# Supplementary Note: Substitutions at the Interface of a Minibinder for Microsporidian Small Nuclear Ribonucleoprotein E

## The starting interface

The target is small nuclear ribonucleoprotein E from Microsporidia, a member of the Sm family of RNA-associated proteins. The binder is an 85-residue minibinder. Every structure and every binding outcome below is computed; none is an experimental measurement.

Target sequence: MGGELRSVLPLEKIYDFLSRSIDVEIWEKDMGAKHKGRIVGFDEYMNVVVDGETGRYLLKGDCICAIFGKGTC

Starting binder sequence: PSESKIKLYAVAVSEDGNVVMILRLEGSTIEEIKEKIRELIKKRPDYAEHLEFVKEKLDEMAKSGSLTLKGSSKGITVEIFIVKQ

Modelled complex:
């Protein structure tokens, strides 16, 4: 049923981002790159697939420090 | 020691049930992680309320020794997981 990191990550909430097709802004750690797009896939290590302006690509979970939902409210 | 790591995973959800933000922060101490949150507040003041709530709950977790917490206040819900290595 759950993945290996079930007790470590709130995967249900991350999956909610995927299921709602919410636009996000993803910040890499240490003032690294910022990515805009929609999350179209992820795994239990918080690796995410982003569908961005130039296409789909993978972001490694250990490089991510924040994911912000870009809701209008 | 300098080799110890703490990883914080936090999810903030709005009153409507929408996920507002997800944090993945690392540090040697909870105080170091709180400092990183203070820096995020400076850069994203539009998320300050949620980020401050996470900091508040980290203080509670440090006092209780809990590694998981779900808290709600003023229409904000956070779920926090701390992993110590």
């Amino acid at each position: 049923m759950g993945g290996e990191l079930r007790s470590v990550l709130p995967l249900e909430k991350i999956y909610d981002f995927l299921s709602r097709s919410i636009d996000v802004e993803i910040w890499e750690k240490d003032m690294g790159a910022k990515h805009k797009g929609r999350i179209v896939g992820f795994d239990e290590y918080m690796n995410v697939v982003v569908d961005g302006e130039t296409g789909r690509y993978l972001l490694k979970g250990d490089c991510i420090c924040a994911i912000f939902g870009k809701g209008t409210c | 020691p300098s080799e110890s790591k703490i990883k914080l995973y936090a999810v903030a959800v709005s009153e409507d049930g929408n996920v507002v933000m997800i944090l993945r922060l690392e540090g040697s101490t909870i105080e170091e992680i709180k400092e990183k949150i203070r820096e995020l507040i400076k850069k994203r003041p539009d998320y300050a309320e949620h980020l401050e709530f996470v900091k508040e709950k980290l203080d509670e977790m440090a006092k209780s020794g809990s590694l998981t917490l779900k808290g709600s206040s003023k229409g904000i819900t956070v779920e926090i997981f701390i992993v110590k290595q």

In the starting model, binder strand 2 lies along a target strand, with backbone hydrogen bonds from V20 to G69, I22 to I67 and R24 to C65. Between them, M21 covers F68 and L23 covers A66. Binder V11 and F81 reach target P10, near the N-terminal helix. On the other side, binder L40 and K43 rest on W27, R44 pairs with E25, and Y47 sits against F68. Each mutant below is compared with the template, the best design so far.

## The strand 4 edge, strand 2 and helix 1

The first mutant is G17Y/F81I. G17, in the loop before strand 2, only comes near target R20, while F81 on strand 4 touches S7, V8 and P10. In the G17Y/F81I variant, predicted recognition of the target is about equal to that of the template, which stays unchanged. Y17 forms a hydrogen bond with K13, but I81 keeps only V8. The new polar contact may offset the smaller hydrophobic one.

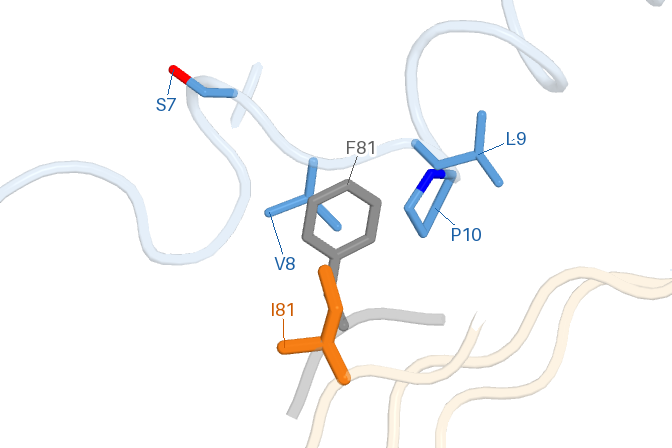
Close-up of F81I near target S7, V8, L9 and P10, with the old side chain gray, the new one orange and target residues blue. Throughout, dashed lines are the polar contacts of just the one model drawn; the description keeps to bonds found in a majority of the models.

The next mutant, V20T/L40M/K43E/Y47F, spans strand 2, helix 1 and the loop after it. V20 holds G69 through its backbone, L40 touches W27, K43 touches W27 and M31, and Y47 packs against F68 and hydrogen-bonds to the backbone of G69. The binder bearing V20T/L40M/K43E/Y47F is predicted to outperform the template, and all four substitutions are carried forward. T20 keeps the G69 pairing and adds K13 and F17; M40 adds F68; E43 forms a salt bridge with K34; F47 gives up the hydrogen bond but touches F68 and K70. Elsewhere, the backbone of N18 now bonds with that of G71. Opposite charge at K34 is a likely contributor, though the four effects cannot be separated.

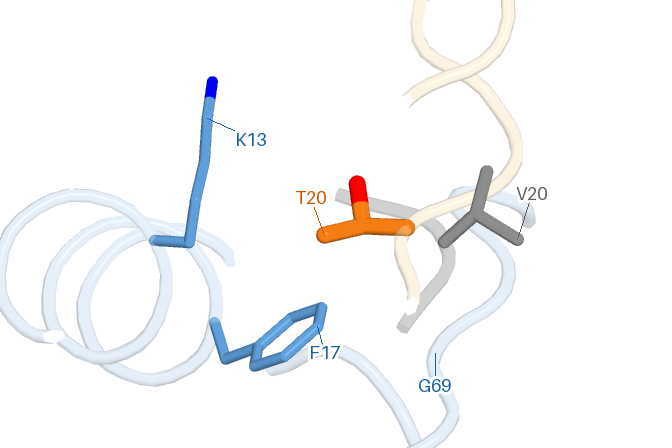
Close-up of V20T beside target K13, F17 and G69.

E3S/E49D changes two acidic residues, one in the N-terminal loop and one on helix 2, neither with a steady target contact. What E3S/E49D does, basically, is leave predicted binding about as it was, so the template stands. S3 and D49 make no steady contact either, which fits positions outside the interface.

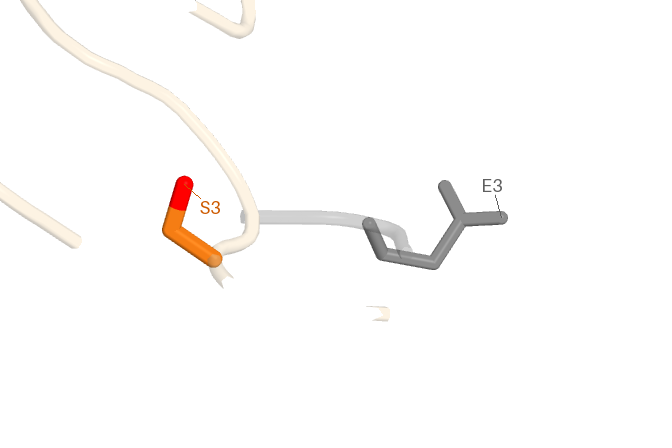
Close-up of E3S, with the old binder laid onto the new pose and no target residue near enough to be drawn.

N18D/R24K returns to strand 2 and the loop before it. N18 bonds with G71 through its backbone. R24 lies against M46, G61 and D62, its side chain hydrogen-bonds to the backbone of G61, and its own backbone pairs with C65. What happens to predicted binding with N18D/R24K is that it stays about where it was, and neither substitution is kept. D18 retains the G71 bond. K24 retains M46, the G61 backbone and C65, and forms a salt bridge with D62. Lysine probably serves here because it keeps arginine's positive charge.

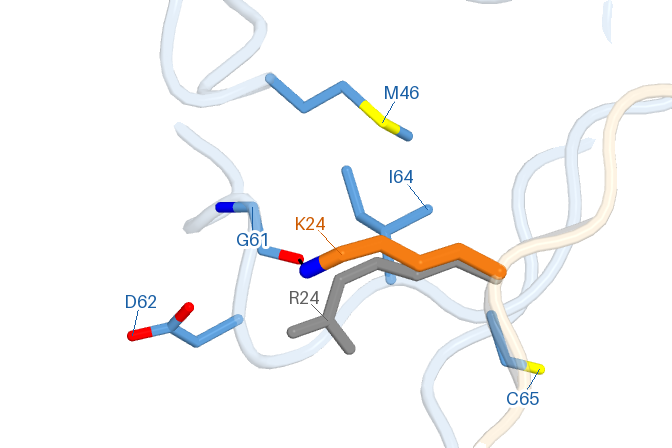
Close-up of R24K among target M46, G61, D62, I64 and C65.

L23R/K36L pairs a strand 2 residue covering A66 with a helix 1 residue that only comes near D30. In the L23R/K36L variant, recognition of the target is predicted to be far poorer than in the template, which is retained. The model no longer settles on a reliable placement, so no new contacts can be read from it. A long, charged side chain facing small, nonpolar A66 is a plausible cause, but K36L is not tested apart from it.

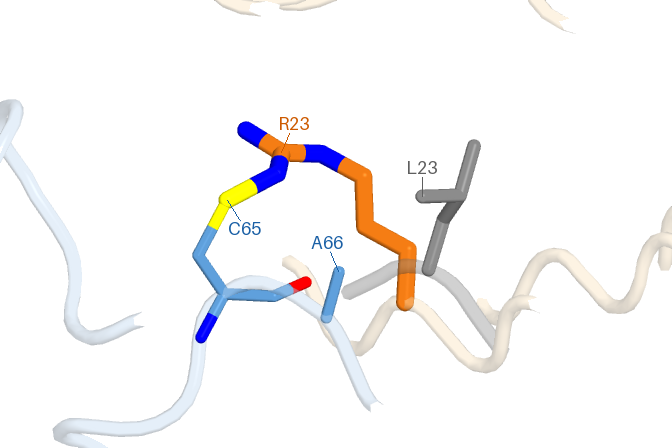
Close-up of L23R near target C65 and A66.

L23I/F81H again alters the residue over A66, together with F81, which in the present template touches only P10. The binder bearing L23I/F81H is predicted to underperform the template, and neither substitution is kept. I23 still covers A66, whereas H81 has no steady target contact and R24 loses D62. The lost contact at position 81 may matter, although the share due to L23I is unknown.

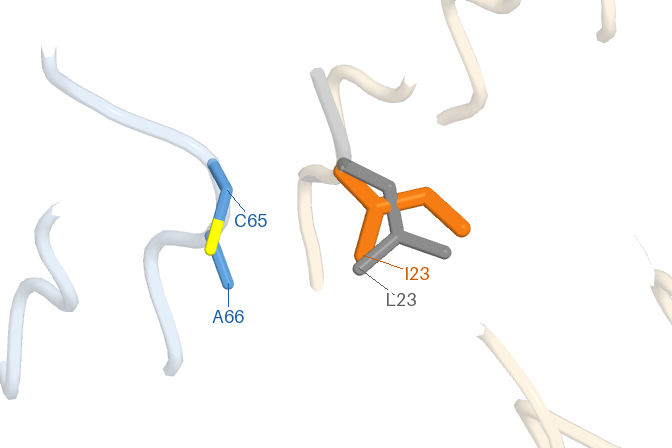
Close-up of L23I near target C65 and A66.

## The loop after helix 1, facing F68 and K70

F47Y/K55I changes the loop residue resting on F68 and K70, plus a helix 2 lysine with no steady target contact. What F47Y/K55I does, basically, is leave predicted binding nearly unchanged, and the template remains as it was. Y47 touches the same two residues, I55 touches nothing steadily, and R44 loses F68. Tyrosine likely substitutes well because it preserves the aromatic ring.

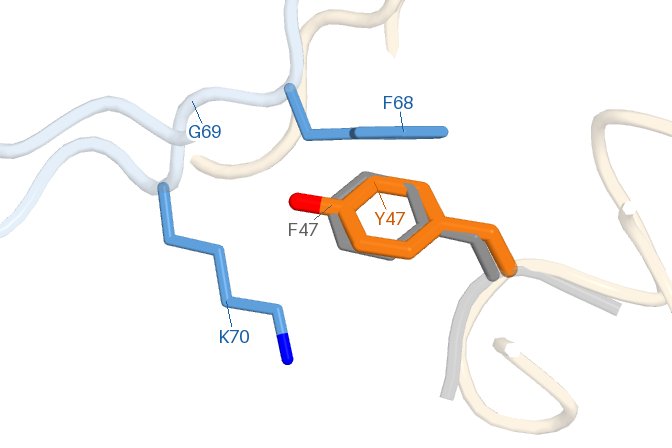
Close-up of F47Y beside target F68, G69 and K70.

V11P/N18M/D46K/F47E makes four changes at once. V11 touches L9, P10 and K13; N18 bonds with G71 through its backbone; D46 forms a salt bridge with K70; and F47 covers F68 and K70. What happens to predicted binding with V11P/N18M/D46K/F47E is that it goes down by a large margin, so none is adopted. The pose shifts: P11 loses L9, M18 packs on R20 instead of bonding with G71, K46 has no steady contact, and E47 keeps only F68. T20 also leaves K13 and F17. Swapping D46 for a base, which cannot pair with basic K70, probably contributes, but no single substitution can be blamed.

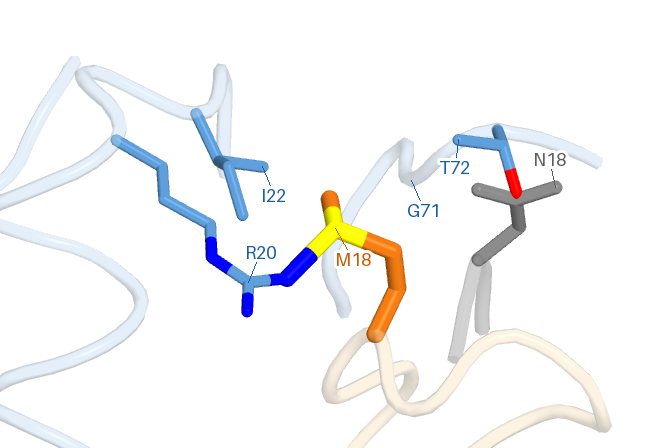
Close-up of N18M, with target R20, I22, G71 and T72 drawn.

R24W/D46E replaces the arginine that reaches M46, G61, D62 and C65, and the aspartate paired with K70. In the R24W/D46E variant, predicted recognition of the target is poorer than in the template, which is kept. The pose shifts again. W24 touches M46, I64 and C65 but loses G61 and D62, and E46 has no steady contact despite keeping its negative charge. Losing arginine's charge near D62 is one plausible reason.

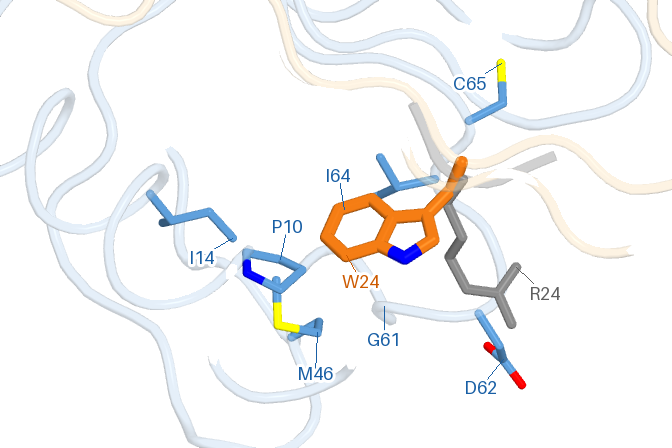
Close-up of R24W among target P10, I14, M46, G61, D62, I64 and C65.

## Strand 1 and the middle of strand 2

V11Y/F81Y places two tyrosines at the edge facing the target's N-terminal segment, where V11 touches L9, P10 and K13 and F81 touches P10. The binder bearing V11Y/F81Y is predicted to underperform the template, and neither tyrosine is kept. Y11 hydrogen-bonds to the backbone of V8 and keeps P10 and K13, but loses L9; Y81 moves from P10 to V8. N18 loses G71, and T20 loses K13 and F17. The larger side chains may disturb these neighboring contacts.

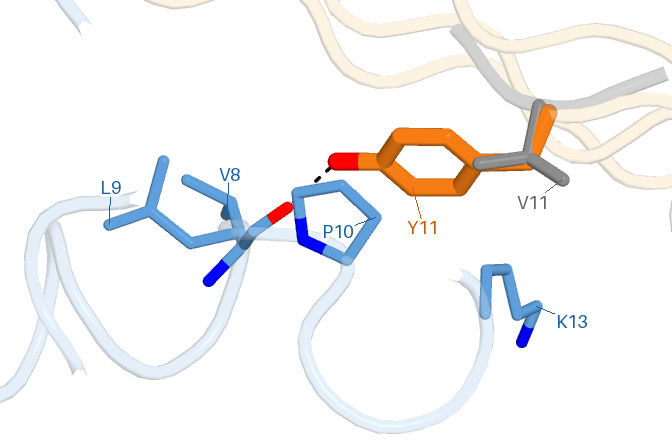
Close-up of V11Y beside target V8, L9, P10 and K13.

N18W/I22Y alters the loop residue bonded to G71 and a strand 2 residue that packs on K13, F17 and I67 while its backbone pairs with I67. What N18W/I22Y does, basically, is reduce predicted binding, leaving the template in place. W18 moves to D16 and R20. Y22 keeps I67 and its backbone pairing, gains I14 and M46, and loses K13 and F17; T20 loses those two as well. Tyrosine's bulk at position 22 may be hard to accommodate, though N18W could share the blame.

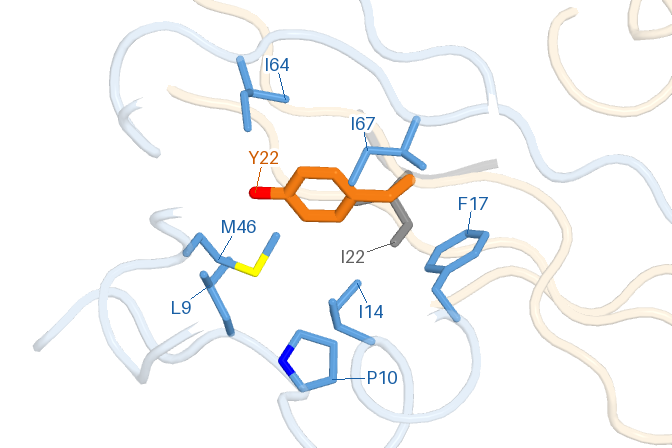
Close-up of I22Y among target L9, P10, I14, F17, M46, I64 and I67.

V19E/I22V changes neighboring strand 2 positions: V19, which only comes near G69 and K70, and the same I22. What happens to predicted binding with V19E/I22V is that it goes up, and both substitutions join the template. E19 settles against K70. V22 holds the I67 backbone pairing and touches P10, giving up K13 and F17, while N18 gains a hydrogen bond with T72. An acid beside basic K70 is a likely benefit, but the contribution of I22V is not isolated.

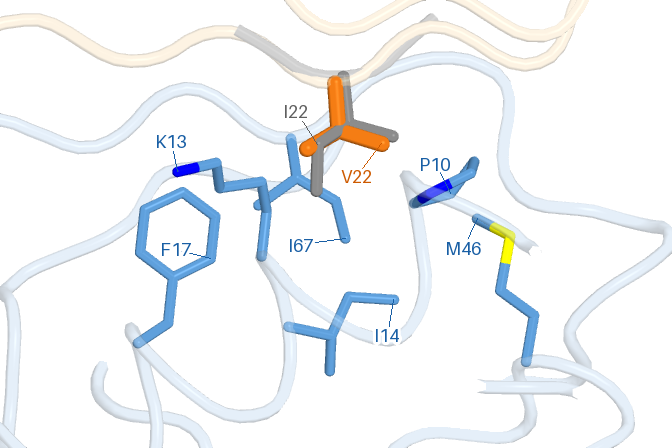
Close-up of I22V among target P10, K13, I14, F17, M46 and I67.

## R24, F47 and the strand 4 edge together

R24Y/F47L removes the arginine that touches M46 and D62, and the phenylalanine on F68 and K70. In the R24Y/F47L variant, recognition of the target is predicted to be far poorer than in the template, which does not change. Y24 packs on K29 and keeps only the C65 backbone pairing; L47 keeps F68 but not K70. D46 loses its salt bridge with K70, even as E26 gains one with K29. Loss of the aromatic ring at 47 and of the positive charge at 24 may both contribute.

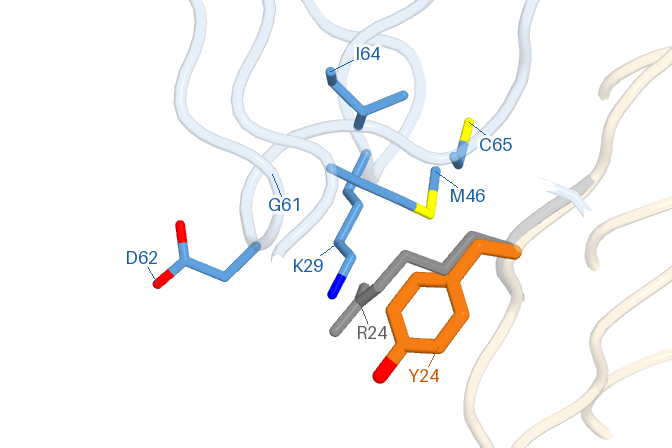
Close-up of R24Y among target K29, M46, G61, D62, I64 and C65.

R24N/I41A/R44Y/E79T changes that same arginine, a helix 1 residue without steady target contact, the R44 that pairs with E25 and packs on W27 and F68, and the strand 4 E79 resting on L9. The binder bearing R24N/I41A/R44Y/E79T is predicted to perform about like the template, and none of the four is adopted. N24 hydrogen-bonds to the backbone of I64 and keeps the C65 pairing. Y44 hydrogen-bonds to E25 and still covers W27 and F68, and T79 still touches L9. Elsewhere, E19 loses K70 and L23 loses A66. Retained polar contacts may explain the near-even result.

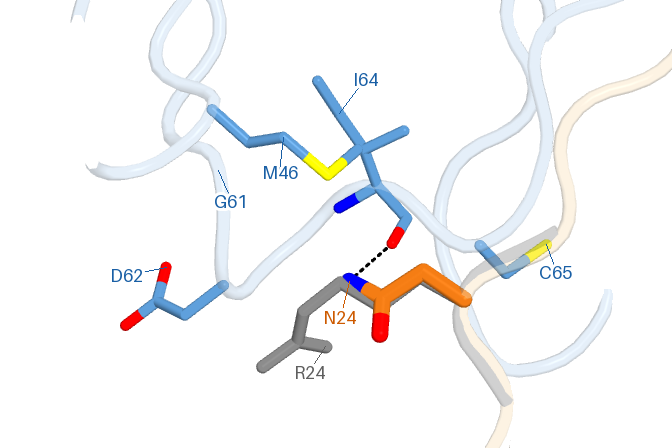
Close-up of R24N among target M46, G61, D62, I64 and C65.

G17A/E19Q/F47W/E79M involves G17, which comes near G71 and T72; E19 against K70; F47 on F68 and K70; and E79 on L9. What G17A/E19Q/F47W/E79M does, basically, is leave predicted binding about as it was, and the template is retained. W47 keeps both contacts and adds G69. Q19 is only loosely near K70, A17 makes no firm contact, and M79 loses L9. The aromatic ring retained at 47 may compensate for the weaker contacts.

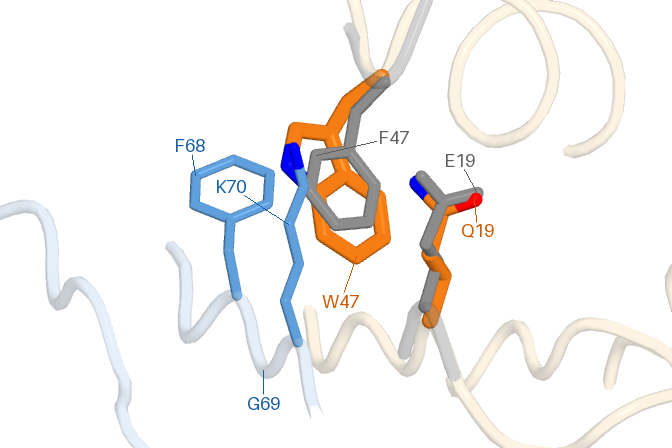
Close-up of F47W and E19Q beside target F68, G69 and K70.

F47M/E79F revisits two of those positions, with F47 on F68 and K70 and E79 on L9. What happens to predicted binding with F47M/E79F is that it goes down, so neither substitution is kept. M47 retains F68 but loses K70, and F79 has no steady contact. Loss of the ring at 47 is a reasonable suspect, though E79F is not tested alone.

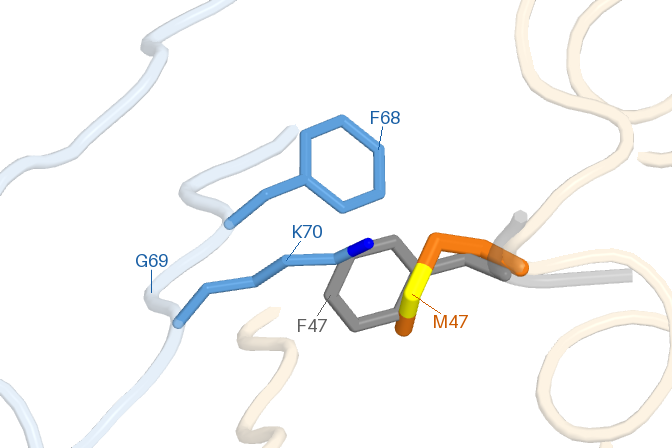
Close-up of F47M beside target F68, G69 and K70.

K7R/F81E pairs a strand 1 lysine lacking steady target contact with the strand 4 phenylalanine on P10. In the K7R/F81E variant, predicted recognition of the target is improved over the template, and both substitutions are carried forward. E81 hydrogen-bonds to S7, while R7 only comes near G3 and E4. Elsewhere, E19 forms a salt bridge with K70 and E26 one with K29. A polar side chain suits polar S7, which may help, but K7R is not separated from it.

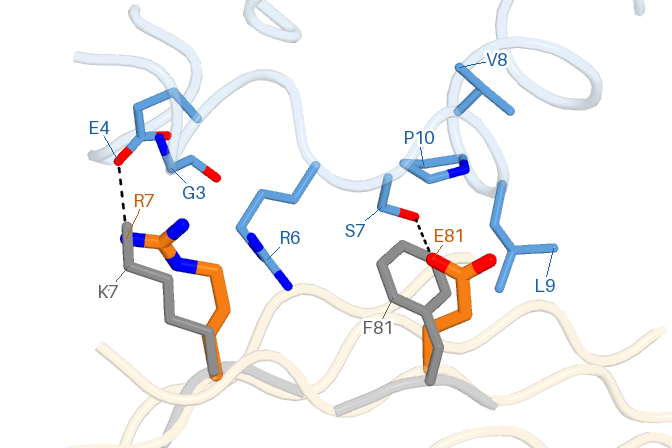
Close-up of F81E and K7R among target G3, E4, R6, S7, V8, L9 and P10.

## The final complex

The best design carries K7R/V19E/V20T/I22V/L40M/K43E/Y47F/F81E relative to the start and is predicted to bind far better than it.

Final binder sequence: PSESKIRLYAVAVSEDGNETMVLRLEGSTIEEIKEKIREMIKERPDFAEHLEFVKEKLDEMAKSGSLTLKGSSKGITVEIEIVKQ

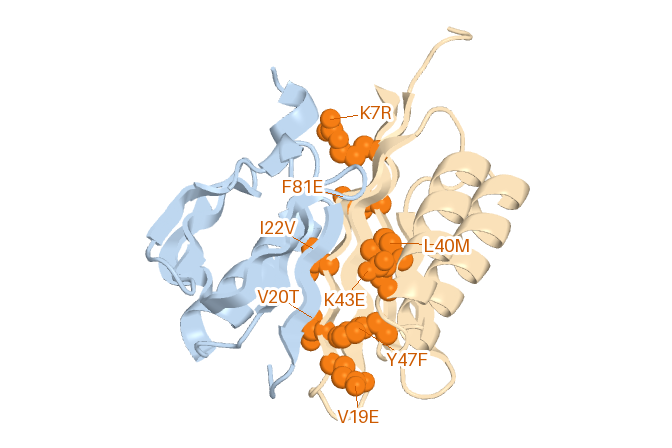
The whole final complex, with the target pale blue, the binder pale orange and the side chains that differ from the start as orange spheres.

## What this target wants from a binder

The predictions favor a strand that pairs with the target's C65, I67 and G69 through its backbone. Along it, position 23 favors leucine over A66, and position 22 a compact hydrophobe such as valine or isoleucine. T20, against K13 and F17, belongs to an improved combination. At position 24, arginine, lysine and asparagine are all tolerated, while tryptophan and tyrosine appear only in poorer mutants.

Position 47 favors an aromatic residue on F68: phenylalanine, tyrosine and tryptophan hold up, whereas leucine, methionine and glutamate all occur in weaker mutants. Basic target residues invite acids, as with E43 at K34, D46 at K70 and E19 at K70, although glutamine at 19 is tolerated in one combination. D46 is best left alone, since both lysine and even glutamate there accompany losses.

At the strand 4 edge, glutamate at 81 near S7 looks better than phenylalanine, while histidine and tyrosine coincide with losses. V11 is best kept, as proline and tyrosine both appear in poorer mutants. The main things to avoid are charge facing A66, bulk at position 22 and loss of the ring over F68. Most of these lessons come from combined substitutions, so they are leads for single-site tests, not settled rules.